# Editing a minibinder against thioredoxin domain-containing protein 17

Target, thioredoxin domain-containing protein 17 from Endopterygota: MVHKHHVAGYDAFVAFMKDFNGNGGAINILFTGAKLENGLSWCGDCVDAAPYIEKAIETNAPENSHFIYVDVGDRPTWKDMNNPFRKDTNTHLSVIPTMIRWKQPQRLEGEQCGKADLLELFFSEDD

Starting binder: QKISFFNFYNDDGDRFSIRDMIEWILKLARRIKKTGSPDILEVVIEQLQRLIELIKEELEKAQ

Predicted structure:
């Protein structure tokens, strides 16, 4: 089973990760734009990638791994070059969606997050 | 300092090593060999550029 978590904003993200322990399971994080009142993110690339990401979690994510959805804010907040998600050395975001494995090198950015073969490779623990 | 340059440090301490980064890139490269996918090749190029930039930052700090 994959443990899912939802966090909104940078301060909540830092607080959540400070005390978070995966108990040996992989910790994967998706950074995505805030949802509008219609329930869809303002970020078109995030909307496009979402169904592929959910399918990959279902089919490829390791048992007992963690998947954390991080809302980076509305469009003005994201477009601000002083956004702390852009500056933080642990995230260093330049684009959304961005998917990372926490404290590991695996990373997919932008349209890469909507590619089934790349998502399969991202979640794979072997080879 | 010596071997410490092979780990990318942040405010929270160790992240991952240059070896870890190279292993991720090799995993991607092996899949290209099997499939020939240009999407995977683009990721390899980007991860190599990321690795180069991280190494350059460490060299700049040493100067």
């Amino acid at each position: 089973m994959v443990h899912k978590h939802h966090v909104a904003g940078y301060d909540a993200f830092v607080a959540f990760m400070k005390d978070f322990n995966g108990n040996g399971g992989a910790i994967n994080i998706l950074f995505t734009g805030a949802k509008l009142e219609n329930g869809l993110s303002w970020c078109g690339d995030c909307v496009d990638a979402a169904p592929y990401i959910e399918k990959a979690i279902e089919t490829n994510a390791p048992e007992n791994s963690h998947f954390i959805y991080v809302d980076v804010g509305d469009r003005p907040t994201w477009k601000d070059m002083n956004n702390p998600f852009r500056k933080d050395t642990n995230t260093h975001l330049s684009v959304i969606p961005t998917m990372i494995r926490w404290k590991q090198p695996q990373r997919l950015e932008g349209e890469q997050c909507g590619k089934a073969d790349l998502l399969e490779l991202f979640f794979s623990e072997d080879d | 300092q010596k071997i410490s340059f092979f780990n990318f440090y942040n405010d929270d301490g160790d992240r991952f090593s240059i070896r870890d980064m190279i292993e991720w890139i090799l995993k991607l490269a092996r899949r290209i060999k099997k499939t020939g996918s240009p999407d995977i090749l683009e990721v390899v190029i980007e991860q190599l550029q990321r690795l180069i930039e991280l190494i350059k930052e460490e060299l700049e700090k040493a100067q």

The target's site runs from a loop bearing Thr89 and Asn90, across the stretch from Lys103 to Arg107, to a helical surface including Gln112, Leu118, Leu121 and Phe122. The binder meets it with a loop, a strand and two helices. Residues numbered 89 or above are the target's; lower numbers are the binder's.

All structures and binding effects here are computed, not measured. Each step edits the parent, meaning the best design so far, and is judged against it.

## Step 1: D39S/E53R

Problem: In the binder's second helix, Asp39 forms a salt bridge with the target's Lys115 but lies near Asp117, while Glu53 has no stable contact. With D39S/E53R, is predicted binding tightened or loosened?

Solution: Seemingly neither, so the parent stays. Ser39 loses contact, Arg53 only grazes His92, and Arg30 loses a hydrogen bond to Asp127. The salt bridge may be worth little with a like charge so close.

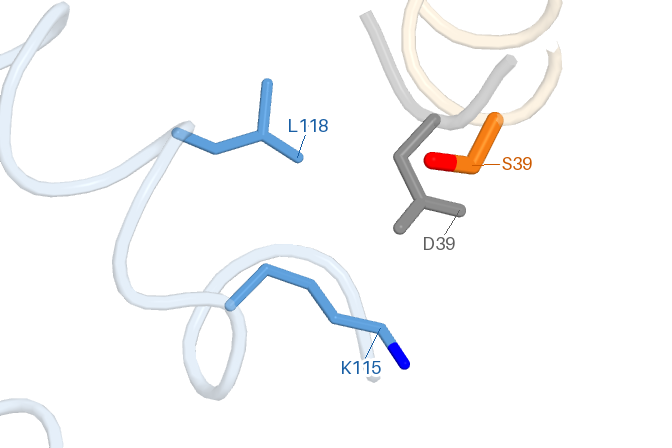
D39S beside the target's Lys115 and Leu118, with the old side chain gray, the new one orange and target residues blue. Only one of the repeated predictions is pictured each time, with dashes for its possible hydrogen bonds; only those that persist from model to model count as bonds in the text.

## Step 2: P38E

Problem: Pro38, in the second helix, makes no lasting target contact. Would P38E be expected to hurt binding?

Solution: No, it should actually help, and it is carried forward. Glu38 makes no lasting contact either, though Leu28 now rests against Leu121. The benefit may be indirect, perhaps through the binder's own fold.

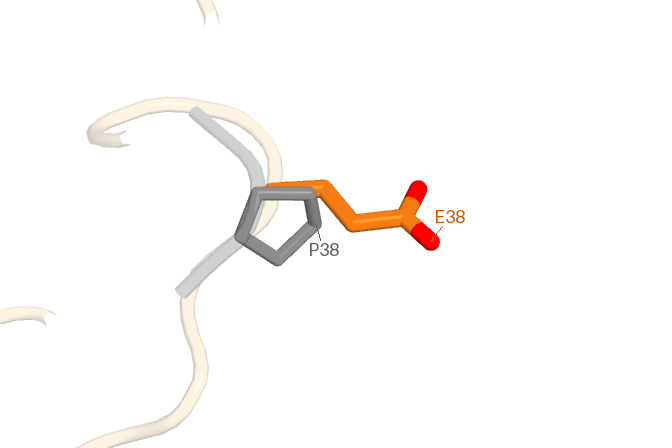
P38E, with no target residue close enough to draw.

## Step 3: M21N

Problem: Met21, in the first helix, lies against the target's Pro105. Does M21N reduce predicted binding?

Solution: Yes, the prediction drops, and the edit is discarded. Asn21 still touches Pro105 and Asp14 gains a salt bridge with Lys103, but Phe16 leaves Gln104 and Pro105, and Leu28 leaves Leu121. A small polar side chain probably supports this nonpolar cluster poorly.

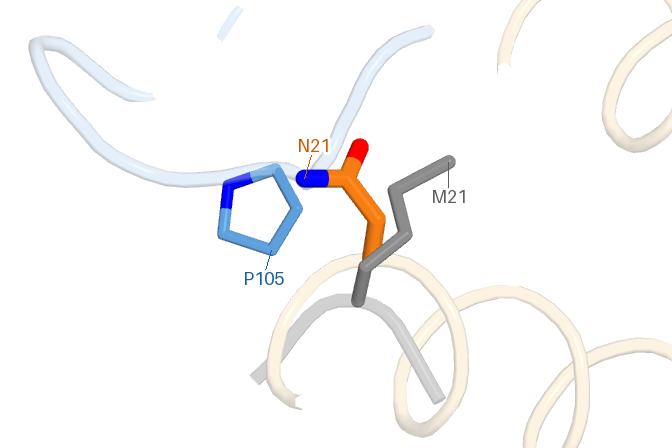
M21N beside the target's Pro105.

## Step 4: D14L/I32Y

Problem: The loop residue Asp14 only brushes Lys103, and Ile32 in the first helix has no stable contact. Does D14L/I32Y give the target a stronger predicted partner?

Solution: Yes, stronger in the model, and both edits are kept. Neither new side chain engages the target any further. Asn10 gains a hydrogen bond to Thr89 while Leu28 leaves Leu121, which does little to explain the gain or assign it to either edit.

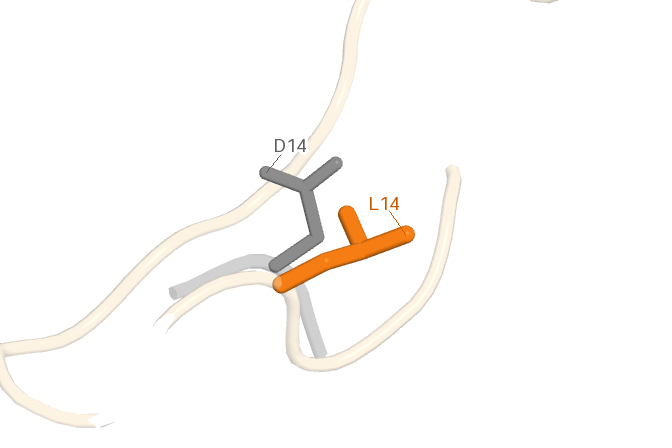
D14L, with no target residue near enough to show.

## Step 5: D20L/V43A

Problem: Asp20 in the first helix touches Pro105, and Val43 in the second sits against Gln112 and Leu118. With D20L/V43A, is modelled binding tightened or loosened?

Solution: Loosened, by the look of it, so the parent stays. Leu20 keeps Pro105, but Ala43 reaches only Leu118, and Phe16 comes away from Lys103, Gln104 and Pro105. Alanine may be too small for valine's space, though either edit could be responsible.

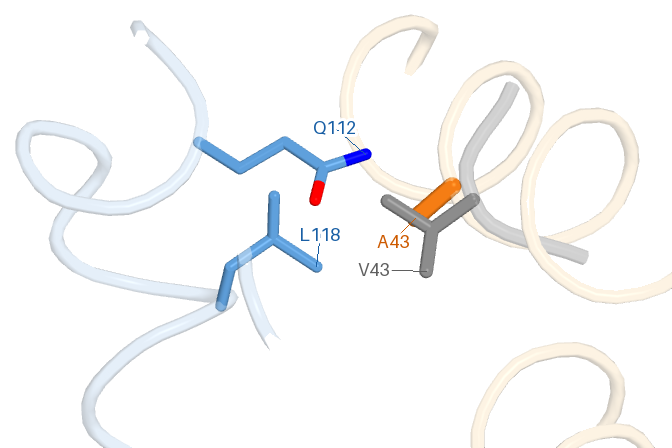
V43A beside the target's Gln112 and Leu118.

## Step 6: D20L

Problem: The parent still has Asp20 against Pro105. Would D20L alone be expected to hurt binding?

Solution: No, it likely has no real effect, and it is not adopted. Leu20 makes the same contact. This points to V43A, alone or in combination, as the cause of the previous loss.

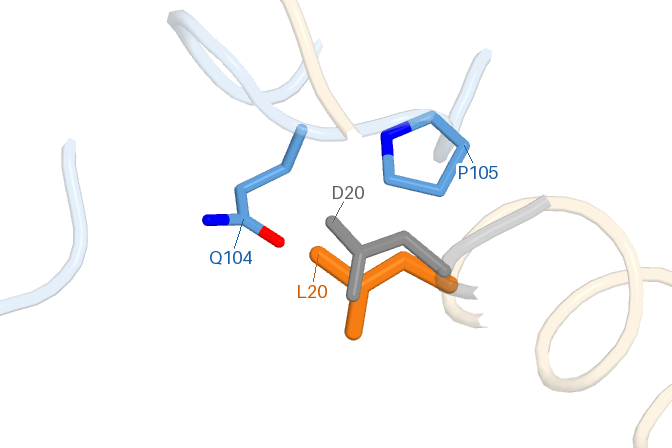
D20L beside the target's Gln104 and Pro105.

## Step 7: D12T/F16I

Problem: The loop's Asp12 hydrogen-bonds to Asn90, and the strand's Phe16 covers Lys103, Gln104 and Pro105. Does D12T/F16I reduce computed binding?

Solution: Yes, the prediction falls sharply, and both edits are dropped. Neither new residue holds a contact, and Asn10 and Arg15 also lose their hydrogen bonds to the target's loop. The binder's loop and strand seem to let go together, but the blame cannot be divided.

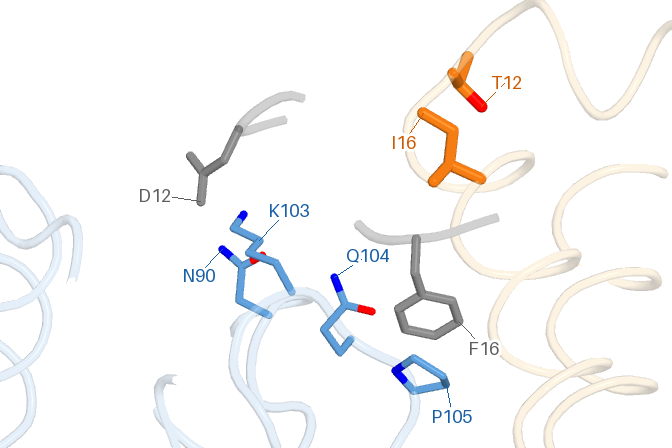
D12T/F16I beside the target's Asn90, Lys103, Gln104 and Pro105.

## Step 8: F16N/Q47R

Problem: Phe16 spans Lys103 to Pro105, while Gln47 in the second helix skims Pro105 and Arg107. Does F16N/Q47R give the target a stronger predicted partner?

Solution: No, a far weaker one in the model, so the parent stays. The binder shifts, Asn16 loses contact, and Asn10 and Asp12 lose their hydrogen bonds. Arg47 forms a salt bridge with Glu109 but sits near Arg107. Both the missing ring and this charge repulsion could contribute.

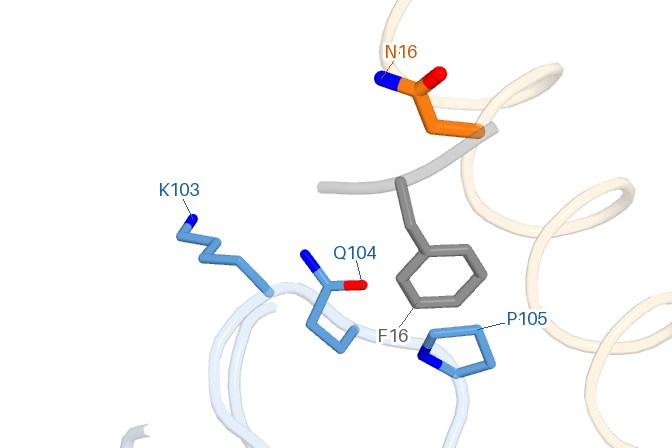
F16N beside the target's Lys103, Gln104 and Pro105.

## Step 9: M21L

Problem: Met21 rests on Pro105. With M21L, is predicted binding tightened or loosened?

Solution: Seemingly neither, and methionine stays. Leu21 keeps the Pro105 contact. Since asparagine fares worse here, nonpolar character probably matters more than exact shape.

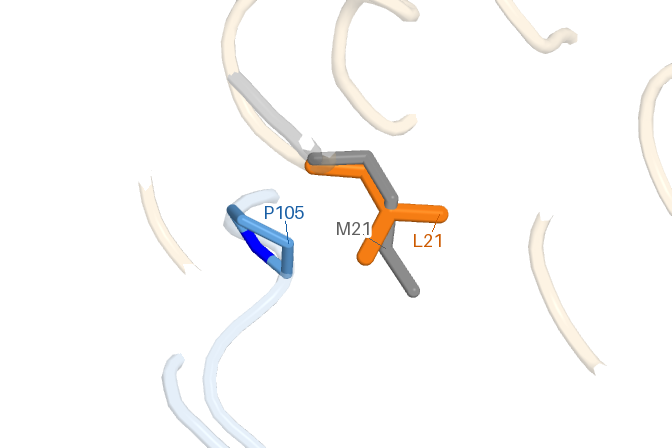
M21L beside the target's Pro105.

## Step 10: F16I/D20K

Problem: Phe16 and Asp20 both touch Pro105, with Phe16 extending to Lys103 and Gln104. Would F16I/D20K be expected to hurt binding?

Solution: Yes, it is predicted to hurt badly, and it is rejected. Lys20 keeps Pro105, but Ile16 misses Lys103, and the hydrogen bonds from Asn10 and Asp12 disappear. The flat ring may help position the binder's loop, though lysine's effect is not isolated.

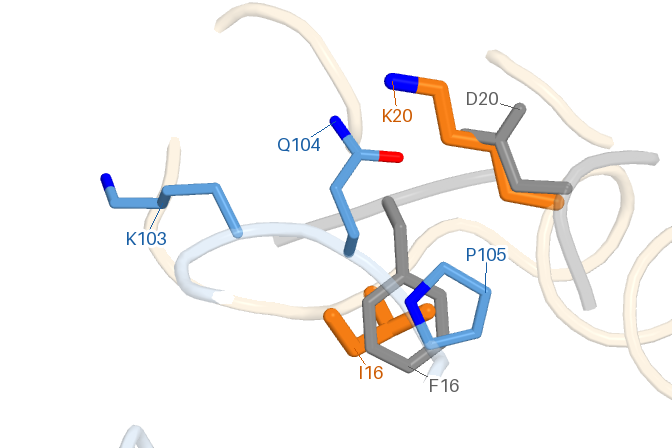
F16I/D20K beside the target's Lys103, Gln104 and Pro105.

## Step 11: D20V

Problem: Asp20 places an acidic side chain against Pro105. Does D20V reduce predicted binding?

Solution: No, modelled binding holds, and the parent is unchanged. Val20 also touches Pro105. With aspartate, leucine and valine faring alike, this position appears tolerant.

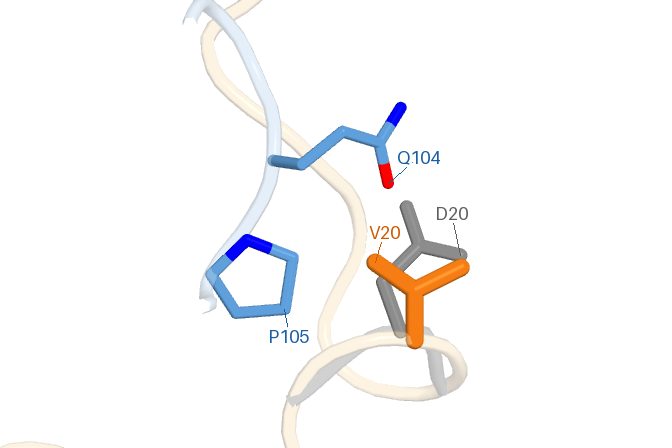
D20V beside the target's Gln104 and Pro105.

## Step 12: F16L/M21Y

Problem: Phe16 lies along Lys103, Gln104 and Pro105, and Met21 shares Pro105. Does F16L/M21Y give the target a stronger predicted partner?

Solution: No, a much weaker one is predicted, so neither edit survives. Leu16 retains only Gln104. Tyr21 stays on Pro105, but Trp24 loses Phe122 and Arg50 loses its hydrogen bond to Pro105's backbone. Leucine may cover too little, or tyrosine may crowd its neighbors.

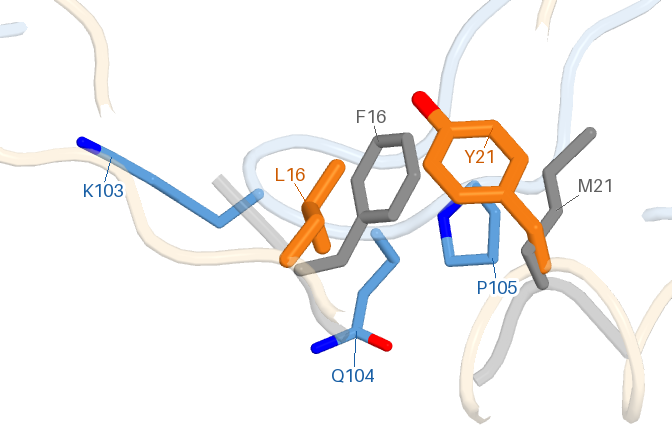
F16L/M21Y beside the target's Lys103, Gln104 and Pro105.

## Step 13: F16L/K27D

Problem: Phe16 covers Lys103 to Pro105. In the first helix, Lys27 hydrogen-bonds to the backbones of Leu121 and Ser124 and forms a salt bridge with Asp126. With F16L/K27D, is modelled binding tightened or loosened?

Solution: Greatly loosened, by the look of it, and the parent stays. Leu16 misses Lys103, and Asp27 merely grazes Leu121 and Asp126. A short, negative side chain seems ill suited to the target's acidic tail, although the lost ring confounds the comparison.

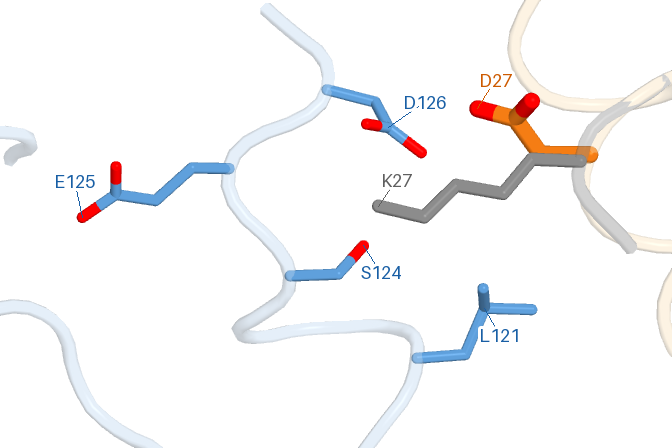
K27D beside the target's Leu121, Ser124, Glu125 and Asp126.

## Step 14: W24Q/R50L

Problem: Trp24 in the first helix contacts Pro105, Gln106, Leu121 and Phe122. Arg50 in the second hydrogen-bonds to Pro105's backbone and lies against Arg107. Would W24Q/R50L be expected to hurt binding?

Solution: Yes, it is predicted to hurt severely, and it is discarded. The binder has no reliable placement, so new contacts cannot be read. Losing a broad aromatic surface and a hydrogen-bond donor together is a plausible cause.

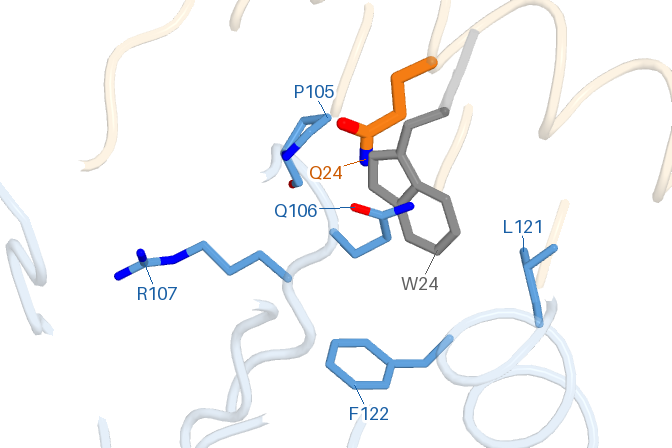
W24Q beside the target's Pro105, Gln106, Arg107, Leu121 and Phe122.

## Step 15: N10S/D39Y

Problem: The loop's Asn10 hydrogen-bonds to Thr89 and Asn90, and Asp39 forms a salt bridge with Lys115. Does N10S/D39Y reduce predicted binding?

Solution: No, it increases it in the model, and both edits are carried forward. Ser10 nestles against Thr89 and Asn90, hydrogen-bonding to the latter. Asp11's backbone now bonds to Thr89, and Asp12 pairs with Lys103. Tyr39 lies against Gln112, Lys115 and Leu118 and hydrogen-bonds to Gln112's backbone, although Ser37 and Ile40 lose contacts. A closer-fitting loop, the added ring or both could explain the gain.

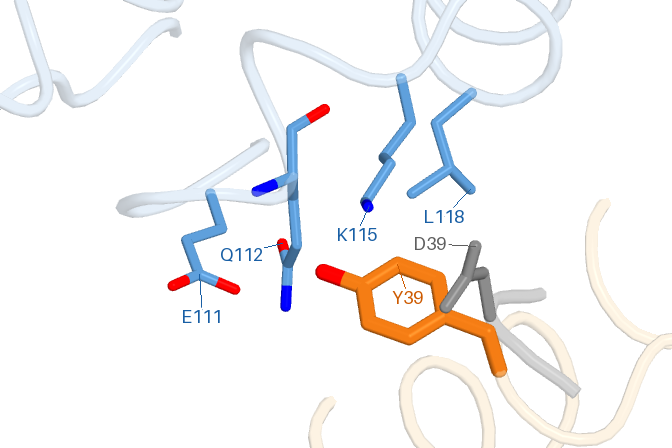
D39Y beside the target's Glu111, Gln112, Lys115 and Leu118.

## Step 16: L28N/Q47E

Problem: Leu28 in the first helix lightly touches Leu118 and Leu121, and Gln47 skims Pro105 and Arg107. Does L28N/Q47E give the target a stronger predicted partner?

Solution: No, a weaker one in the model, so the parent stays. Asn28 meets Leu121, Glu47 only brushes Arg107, and Tyr39 loses its hydrogen bond to Gln112. A polar amide among leucines may be unfavorable, but the edits are not separated.

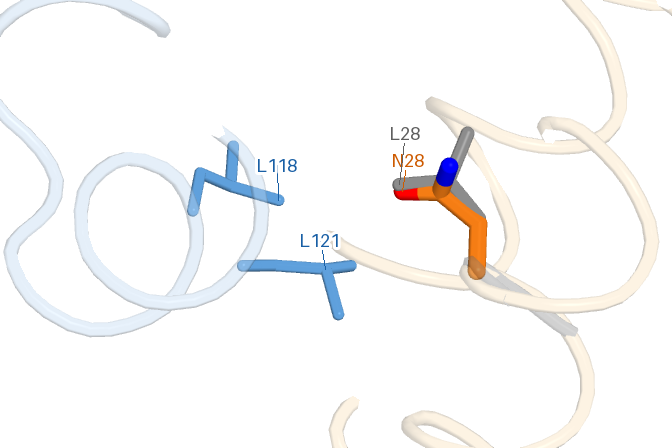
L28N beside the target's Leu118 and Leu121.

## Step 17: M21N/E57Y

Problem: Met21 sits on Pro105, and Glu57 in the second helix just reaches His92. With M21N/E57Y, is computed binding tightened or loosened?

Solution: Much loosened, by the look of it, and both edits are dropped. Asn21 keeps Pro105 and Tyr57 grazes Thr89. Arg31 and Gln47 gain polar contacts, but Ser10 leaves Thr89 and Asn90. M21N is unfavorable alone, so it probably contributes here.

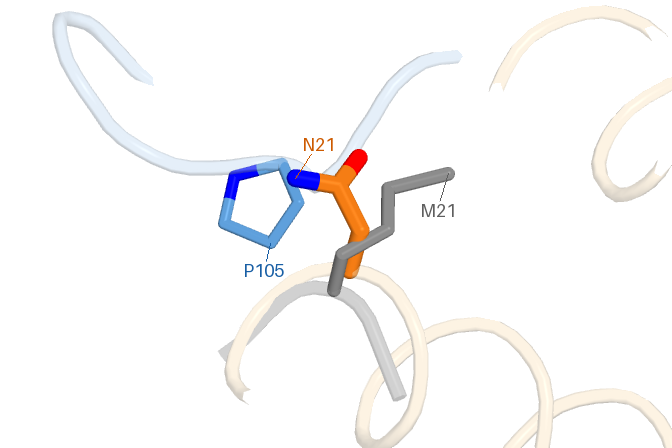
M21N beside the target's Pro105.

## Step 18: S10E/W24F

Problem: Ser10 fits against Thr89 and Asn90, while Trp24 bridges from Pro105 and Gln106 to Leu121 and Phe122. Would S10E/W24F be expected to hurt binding?

Solution: Yes, it is predicted to hurt greatly, and the parent stays. Glu10 hydrogen-bonds to Thr89, but Asp11 loses its hold there. Phe24 keeps Pro105 and Gln106 without reaching Leu121 or Phe122. The smaller ring may be unable to span the site, and the loop change may add to the cost.

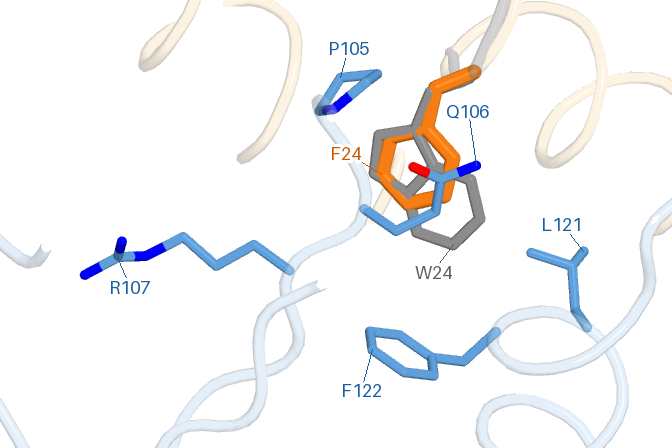
W24F beside the target's Pro105, Gln106, Arg107, Leu121 and Phe122.

## Step 19: S10D/F16I

Problem: Ser10 hydrogen-bonds to Asn90, and Phe16 covers Lys103 to Pro105. Does S10D/F16I reduce predicted binding?

Solution: Yes, the prediction falls steeply, and the edits are rejected. Ile16 keeps phenylalanine's partners this time, but Asp10 turns to a salt bridge with Lys103, while Asp11 loses Thr89 and Asp12 its bond to Asn90. The released loop is a likely cause, and either edit could be behind it.

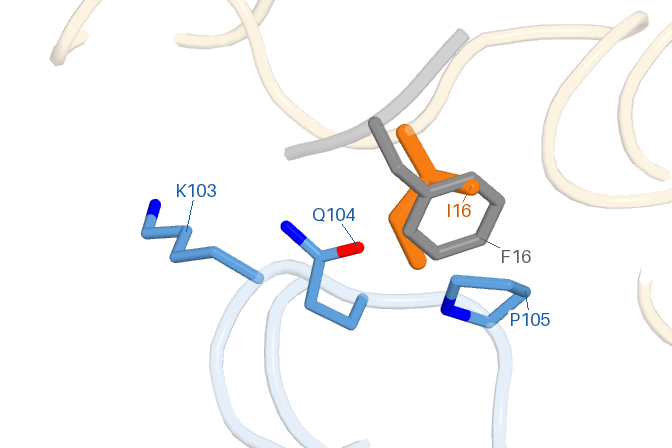
F16I beside the target's Lys103, Gln104 and Pro105.

## The final design

The best design comes from step 15 and carries N10S/D14L/I32Y/P38E/D39Y. It is predicted to bind far better than the starting binder, with a confidently modelled interface.

Final binder: QKISFFNFYSDDGLRFSIRDMIEWILKLARRYKKTGSEYILEVVIEQLQRLIELIKEELEKAQ

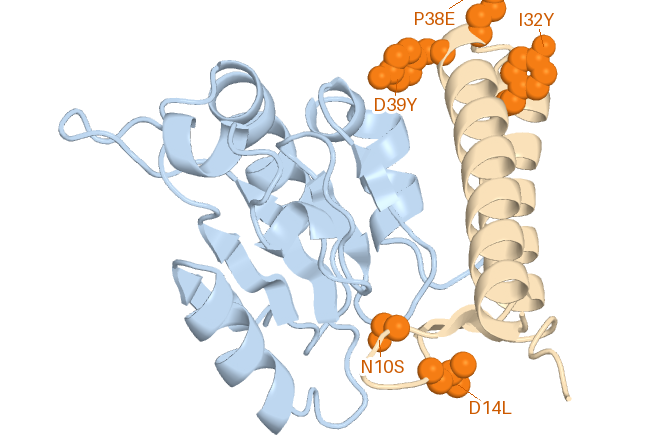
The final complex, with the target pale blue, the binder pale orange and side chains that differ from the start as orange spheres.

## What this target wants from a binder

The predictions favor nonpolar cover around the target's Pro105: phenylalanine at binder position 16, methionine or leucine at 21, and tryptophan at 24 to reach Leu121 and Phe122. Every design replacing Phe16 or Trp24 fares far worse, though each also carries a second edit. Position 20 is tolerant.

Toward the target's Thr89 and Asn90, they favor a hydrogen-bonding loop with Ser10, Asp11 and Asp12. Against Gln112 and Leu118, they favor the bulk of Val43 and Tyr39, the latter tested only together with Ser10. Lys27 and Arg50 supply long hydrogen-bond donors to the target's backbone. Leu14, Tyr32 and Glu38 accompany predicted gains that direct contacts do not explain.

The clearest edit to avoid is asparagine at 21. On evidence from paired edits, the predictions also disfavor smaller side chains at 16, 24 and 43, acids at 10 and 27, and new salt bridges gained at the expense of the loop's hydrogen bonds.